Biochemist: An exposed strand edge needs hydrogen-bond partners, while the loops beside it mix aromatic rings with charges. That is the problem posed by this site on a DUF4136 domain-containing protein from Planctomycetia.

The target sequence: MSLRGLFVLAALWLVGCKQEVKVAFDITPPPPIETNFDRLPTVLAGIPKTGVALLYEGLPSDFWEPQLLEQELARTKTVRLHGYPFYEELLAWQGADGEQLTALLSARTSFATYTDGKKGGGFHANYCLEWKSSEGTTHVVISLEGGEVKMYVPKSELHCDLSQEAAQKLRQLLSPYRKNCPVETPSP

The starting 94-residue minibinder: QRLRFEAWVRYDPDVGLVIISLEHGGTTEVGVYKFRDVLKEYLEYARENGDDDEEFEYDEEFLEELEQNPEYVPKVLLFLARVFAYKVLRALQQ

Backbone model:
């Protein structure tokens, strides 16, 4: 920042401000995960073309809602998958939603290269999907807020974006699947 | 490893501006914003984390009420502090 920029900002701080917030907080950088999109065929091989995943519901954001997260961790049984907490209680699919979601996530066109700089304070794990096979367990951790996923298969991993179309479809498919996670929405 | 951020966020409702000063590791980052823009971002964040799947448009009267609401303004300022800190963190990781 230039000296002139600093002076202007100092002058603004001296003029008539009516409200002020002072806050200190710590941020833990997310654990590293592969982002090279060339890994997509390898991780998609771990997602079946048909069938349904086990559906885990995510807890409140550790960045935005740390007190609410702490309350939920104390109140209910949870599991940690890839460093993220989820309610132990699995959610039941309605109708064909599970099959539709599997089909969506098995398509290469549902994904795009990871783009840094999204709003919303990082990766909030809203859901985790689990498929089991003789080759092992596949997890797809979904951030609806960021339109992004972290995919884990026995020998590979990938953090990538959802395409705009896939993100919209995924939000629609998962919208009725909130049971345990409390809402911290400002009530206008 | 955890990174420590300390933020000062000041709002002048007479001119509708918000100034944030964020300190980390001896470096200070500064931003200037229109409160109305931050408020809209805050409401979008809250909507995406709520139990709704509908688009919601906020009219002018509603926004003006929130801009003067002493219970909502601090929440919006805290939201800005967190978003600004995350942007700085991402820049540091590049």
């Amino acid at each position: 920042m230039s000296l002139r920029g600093l002076f202007v900002l100092a002058a603004l701080w001296l003029v008539g401000c009516k409200q002020e917030v002072k806050v200190a907080f710590d941020i833990t950088p997310p654990p590293p995960i592969e982002t090279n999109f060339d890994r997509l065929p390898t991780v998609l091989a771990g997602i079946p073309k048909t069938g349904v995943a086990l559906l885990y519901e995510g807890l409140p954001s550790d960045f935005w809602e740390p007190q609410l997260l702490e309350q939920e961790l104390a109140r209910t049984k949870t599991v940690r998958l890839h460093g993220y907490p989820f309610y132990e209680e699995l959610l039941a699919w309605q109708g064909a939603d599970g099959e539709q979601l599997t089909a969506l996530l098995s398509a290469r066109t549902s994904f795009a290269t990871y783009t840094d700089g999204k709003k919303g304070g990082g990766f909030h794990a809203n859901y985790c999907l689990e498929w089991k096979s003789s080759e092992g367990t596949t997890h797809v951790v979904i951030s609806l807020e960021g339109g992004e996923v972290k995919m884990y298969v026995p020998k590979s991993e990938l953090h990538c974006d959802l395409s705009q179309e896939a993100a919209q479809k995924l939000r629609q498919l998962l919208s009725p699947y909130r049971k345990n996670c409390p809402v911290e929405t400002p009530s206008p | 490893q955890r990174l420590r951020f300390e933020a000062w966020v000041r709002y002048d409702p007479d001119v509708g501006l918000v100034i944030i000063s964020l300190e980390h590791g001896g470096t200070t980052e500064v931003g200037v914003y229109k409160f109305r823009d931050v408020l809209k971002e805050y409401l979008e964040y809250a909507r995406e984390n709520g139990d709704d799947d509908e688009e919601f448009e906020y009219d002018e009267e509603f926004l003006e009420e929130l801009e003067q609401n002493p219970e909502y303004v601090p929440k919006v300022l805290l939201f800005l502090a967190r978003v600004f800190a995350y942007k700085v963190l991402r820049a540091l990781q590049q």

Structural biologist: Every structure and outcome here is a computed prediction, with nothing measured in a lab. The binder's first strand pairs with the target's from Gln19 to Ile27, and its first and third helices meet nearby loops. Each variant is compared with the template, the best design so far.

Biochemist: What does Tyr11→Arg do in that binder strand?

Structural biologist: Predicted binding is unchanged, so the template stays. Arginine keeps the backbone bond to target Gln19 and adds side-chain contact there, to no evident benefit.

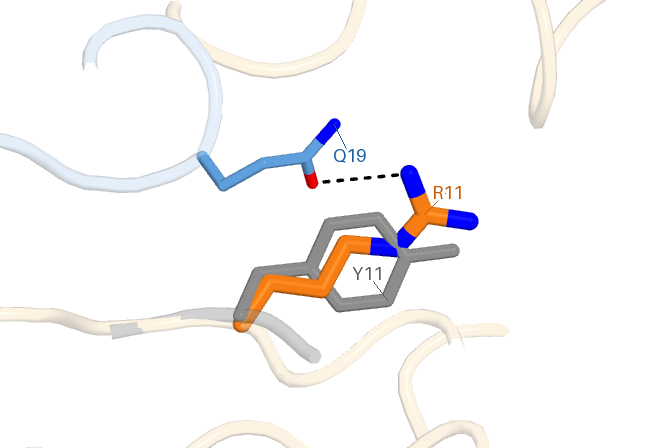
Tyr11→Arg by target Gln19, with the old binder overlaid on the new pose, the old side chain gray, the new orange and target residues blue. Here and below, any dashes link polar atoms that lie close in one sampled model; the text counts only contacts that most of the models share.

Biochemist: And Phe62→Trp, in the second helix?

Structural biologist: It makes no difference to predicted binding and is dropped. Phenylalanine only grazes target Pro188, and the larger ring finds no lasting partner.

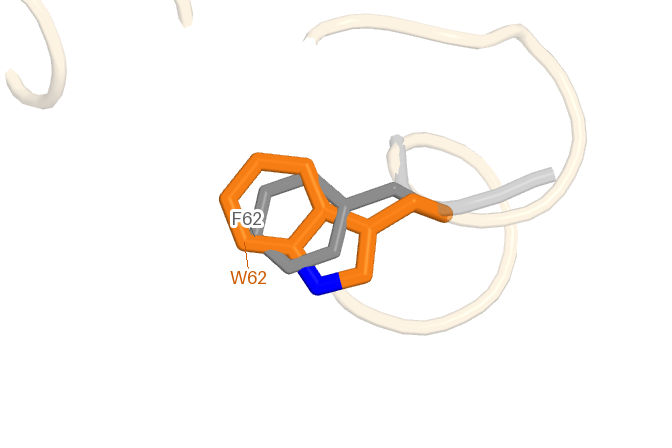
Phe62→Trp with the old binder overlaid and no target residue near enough to draw.

Biochemist: What about Ala46→Glu/Arg82→Lys, in the first and third helices?

Structural biologist: Predicted binding stays level, and neither is kept. Glu46 makes no steady contact. Lys82, like arginine, lies against target Phe25, Phe63 and Trp64, and it bonds to the Phe63 backbone. Either long, positive side chain seems to suit these rings.

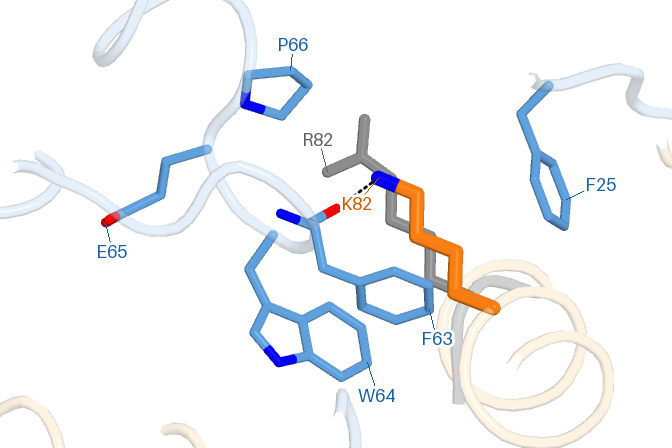
Arg82→Lys with target Phe25, Phe63 and Trp64.

Biochemist: How does Tyr45→Glu fare in the first helix?

Structural biologist: It is predicted to strengthen binding and becomes the template. Tyrosine rested on target Trp64; glutamate keeps that contact and also reaches target Lys119. An acid plausibly suits that lysine's positive charge, although no salt bridge appears.

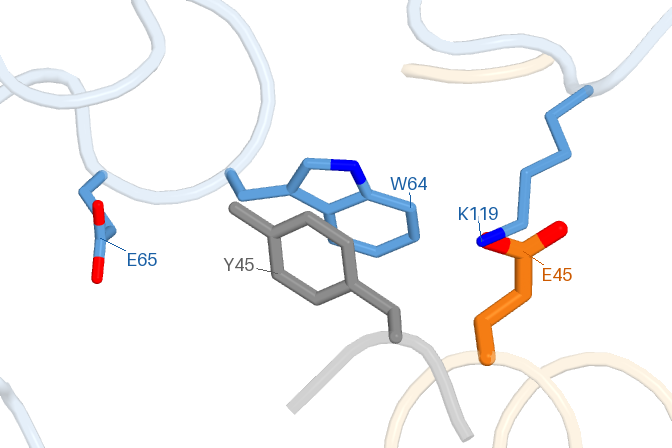
Tyr45→Glu with target Trp64, Glu65 and Lys119.

Biochemist: What comes of Ala81→Ile/Ala85→Ser, both in the third helix?

Structural biologist: Predicted binding is much weaker, with no reliable pose, so both are discarded. Ala81 brushed target Val23 and Phe25, and Ala85 sat against Phe25. Isoleucine may crowd this nonpolar surface, or serine's hydroxyl may suit it poorly; their effects cannot be separated.

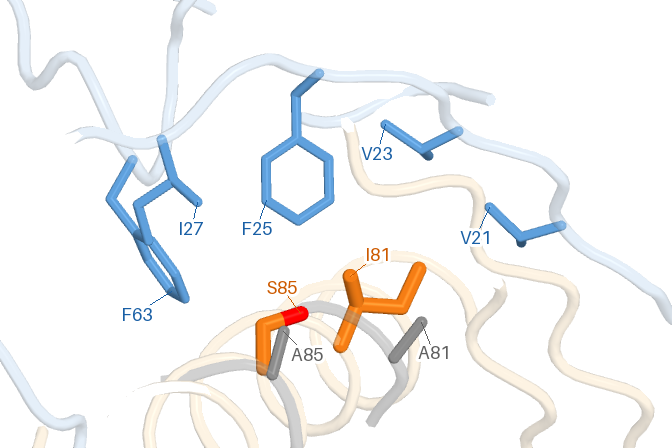
Ala81→Ile/Ala85→Ser with target Val23, Phe25 and Ile27.

Biochemist: And Phe5→Gln/Glu71→Val, in the strand and third helix?

Structural biologist: This is expected to be a far weaker binder, and the template stands. The model cannot place it with confidence. Phe5 covered target Phe25 and Ile27, whereas Glu71 had no steady contact, so losing the ring is the likelier cause.

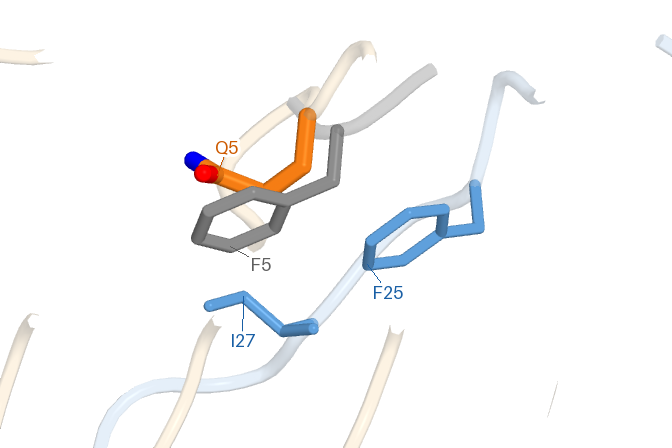
Phe5→Gln with target Phe25 and Ile27.

Biochemist: What does Asp53→Tyr do, in the loop after the first helix?

Structural biologist: Predicted binding is unchanged, so aspartate stays. Neither residue engages the target consistently in this template.

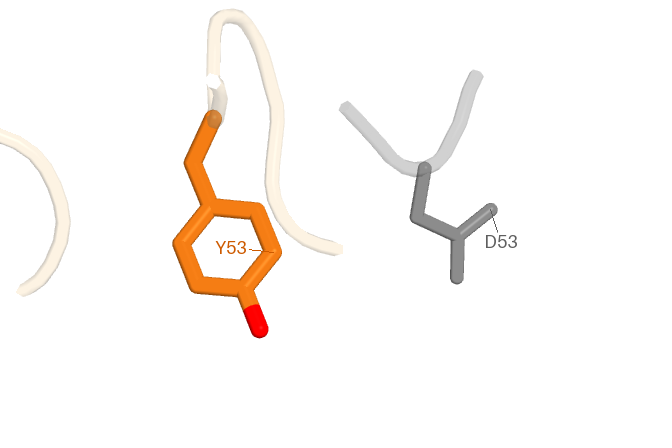
Asp53→Tyr with the old binder overlaid and no target residue within drawing range.

Biochemist: What about Pro74→Glu/Tyr86→Arg, in the third helix?

Structural biologist: Predicted binding is improved, and both enter the template. Position 74 still only skims target Gln19 and Val21. Tyr86 lay against target Ile27 and Phe63; arginine keeps Phe63 and forms a salt bridge with target Asp62. Binder Glu45 also bonds to the backbone of target Gly120 and Gly121. The charge pair may help, but neither mutation is isolated.

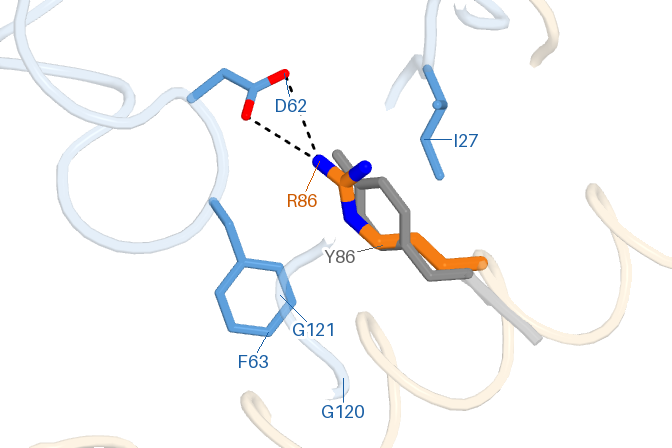
Tyr86→Arg with target Ile27, Asp62 and Phe63.

Biochemist: How does Asp53→Tyr/Arg86→Tyr compare?

Structural biologist: Predicted binding holds steady, leaving the template as it is. Tyr53 now touches target Arg171. Tyr86 trades the salt bridge for a hydrogen bond to target Asp62 and contacts target Ile27, Phe63 and Gly121. The bridge may be replaceable, or Tyr53 may offset its loss.

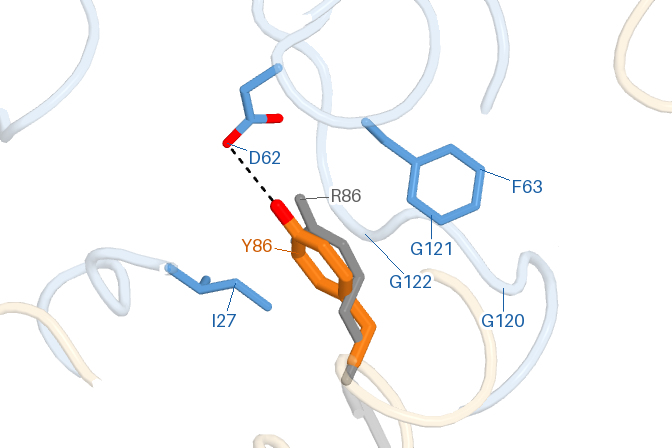
Arg86→Tyr with target Ile27, Asp62, Phe63 and Gly121.

Biochemist: And Arg2→Lys/Glu44→Asp, in the strand and first helix?

Structural biologist: No change in binding is predicted, and neither carries forward. Lys2 still touches target Asp26 but loses arginine's salt bridge, which therefore seems dispensable. Neither acid at position 44 has a steady target partner.

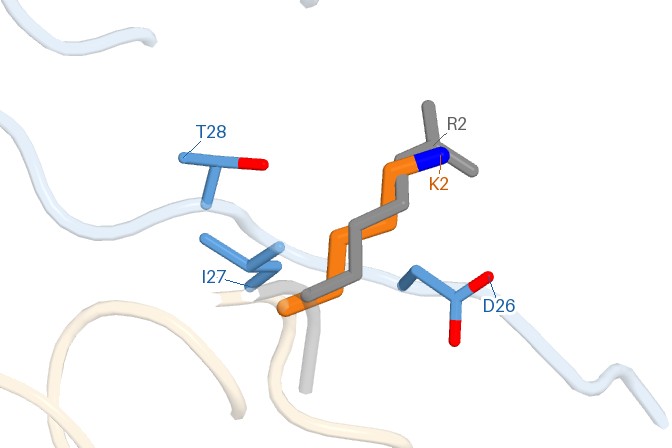
Arg2→Lys with target Asp26, Ile27 and Thr28.

Biochemist: What happens with Asn49→Tyr, in the first helix?

Structural biologist: Predicted binding is stronger, making this the template. Asparagine hardly reached target Arg171. Tyrosine rests against target Ser61, Trp64, Glu65 and Glu184, hydrogen-bonding to Glu65 and the Ser61 backbone. A ring tipped with a hydroxyl probably suits this mixed aromatic and polar patch. Binder Glu48 also gains a salt bridge to target Lys119.

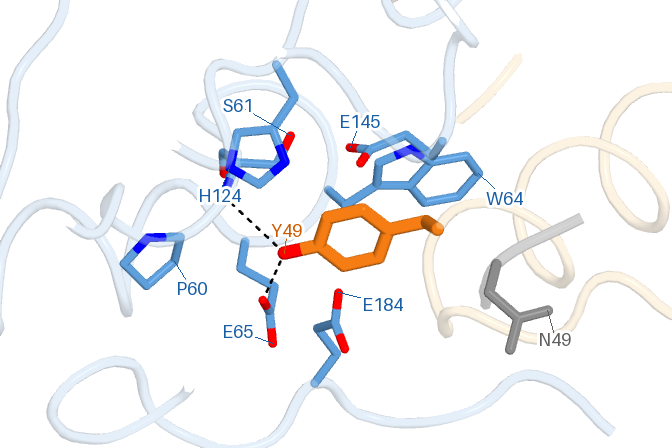
Asn49→Tyr with target Ser61, Trp64, Glu65 and Glu184, the old binder overlaid on the new pose.

Biochemist: What about Leu3→Asn/Ala85→Glu, in the strand and third helix?

Structural biologist: They are predicted to weaken binding sharply and are set aside. Asn3 keeps the backbone pairing with target Ile27 and adds a hydrogen bond there. Glu85 puts a charge against target Phe25, where alanine offered a methyl. Binder Leu78 loses target Val23, and Tyr49 loses its bond to target Ser61. Burying that charge could be costly, though Asn3 may share the blame.

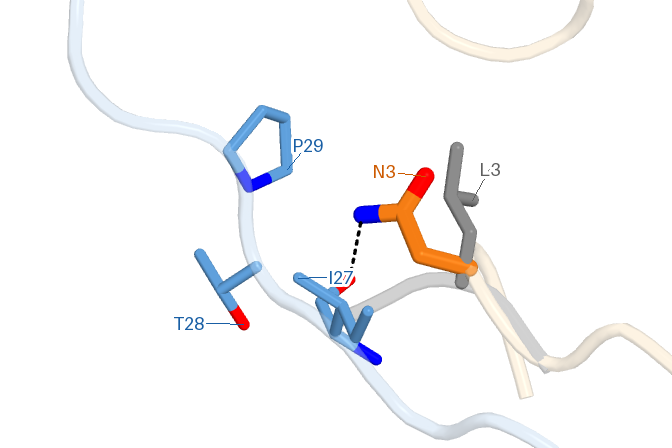
Leu3→Asn with target Ile27, Thr28 and Pro29.

Biochemist: And Phe5→Gln alone?

Structural biologist: Predicted binding is greatly reduced, so phenylalanine stays. Glutamine keeps the backbone bond and still touches target Phe25 and Ile27, but an amide is presumably a poor match for them. Farther along, binder Trp8 and Tyr11 lose their hydrogen bonds to target Glu20 and Gln19. This mutation needs no help from Val71 to do its damage.

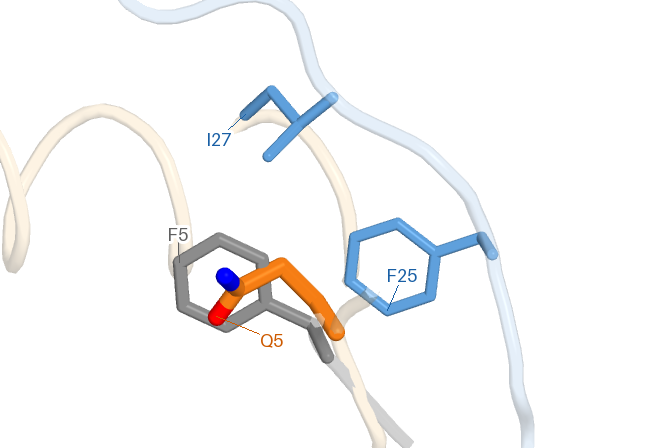
Phe5→Gln alone, beside target Phe25 and Ile27.

Biochemist: How does Asp12→Glu/Arg86→Ser fare, in the strand and third helix?

Structural biologist: It is expected to be a much weaker binder and goes no further. Glu12 gains a salt bridge to target Lys18, where aspartate had no steady contact. Serine gives up target Asp62 and Phe63 and only grazes Ile27. Since arginine and tyrosine both serve at position 86, lost size is a plausible cause, though Glu12 is not tested separately.

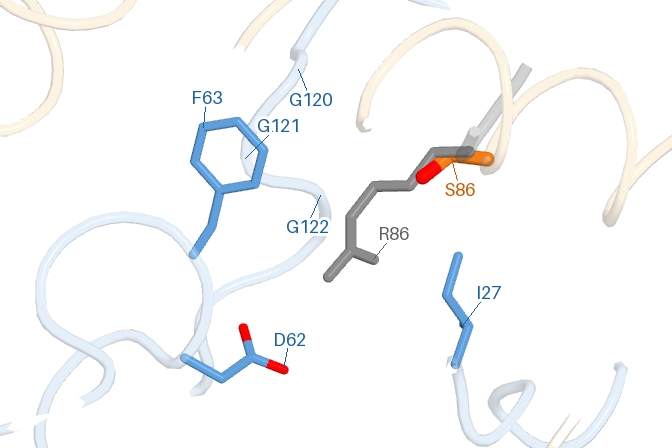
Arg86→Ser with target Ile27, Asp62 and Phe63.

Biochemist: What does Asp53→Tyr do in the current template?

Structural biologist: Here predicted binding is stronger, and the mutation is kept. Aspartate had no steady partner, whereas the ring lies against target Leu144, Glu145 and Arg171. The template has gained Tyr49, Glu74 and Arg86 since this mutation last appeared alone. Nearby Tyr49 may help bring the loop within reach.

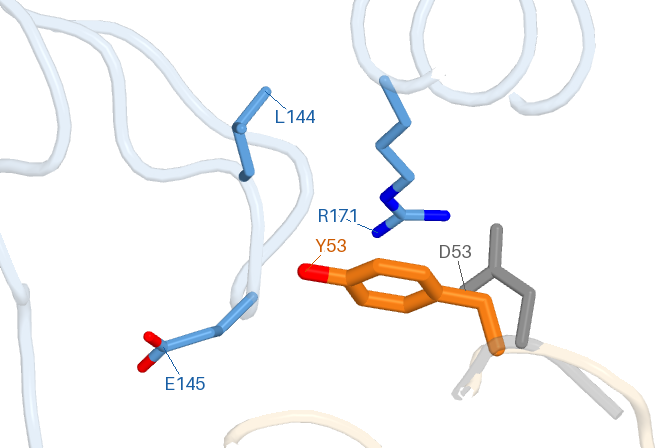
Asp53→Tyr with target Leu144, Glu145 and Arg171.

Biochemist: And Leu3→Val/Gln93→Ala, near the binder's two ends?

Structural biologist: Predicted binding is about the same, so the template is retained. Valine preserves leucine's backbone bond to target Ile27 and its contact with target Pro29, suggesting a smaller nonpolar residue suffices. Ala93 loses only glutamine's faint touch on target Pro29 and Pro30.

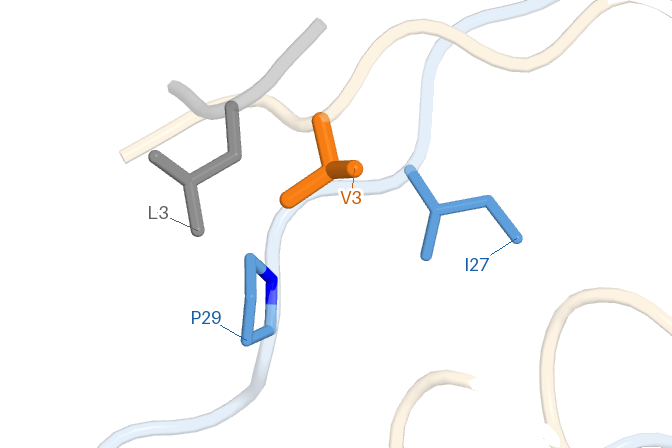
Leu3→Val with target Ile27 and Pro29.

Biochemist: Which design comes out best overall?

Structural biologist: The one carrying Tyr45→Glu/Asn49→Tyr/Asp53→Tyr/Pro74→Glu/Tyr86→Arg. Its predicted binding is far stronger than the starting design's, and its interface is modelled with confidence.

Its sequence: QRLRFEAWVRYDPDVGLVIISLEHGGTTEVGVYKFRDVLKEYLEEAREYGDDYEEFEYDEEFLEELEQNPEYVEKVLLFLARVFARKVLRALQQ

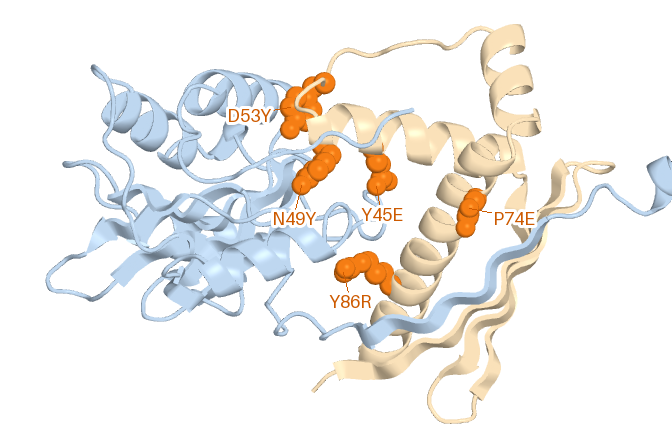
The whole final complex, target pale blue and binder pale orange, with side chains that differ from the start as orange spheres.

Biochemist: So what does this target want from a binder?

Structural biologist: The predictions favor backbone pairing along target Gln19 to Ile27, backed by nonpolar side chains: binder Phe5 on target Phe25 and Ile27, leucine or valine at position 3, and probably alanines at 81 and 85.

Around the target's loops, they favor a long, positive residue at binder position 82 against Phe63, and a large one at 86 that reaches both Phe63 and Asp62. Binder Glu45 suits target Lys119 and the adjoining glycine backbone. Binder Tyr49 fits beside target Trp64 and Glu65, and with it present, Tyr53 extends the interface to target Leu144, Glu145 and Arg171.

They disfavor glutamine at binder position 5 and, less certainly, polar residues at 85, bulk at 81 or a short side chain at 86. Extra polar contacts at the strand's ends bring no evident gain in predicted binding.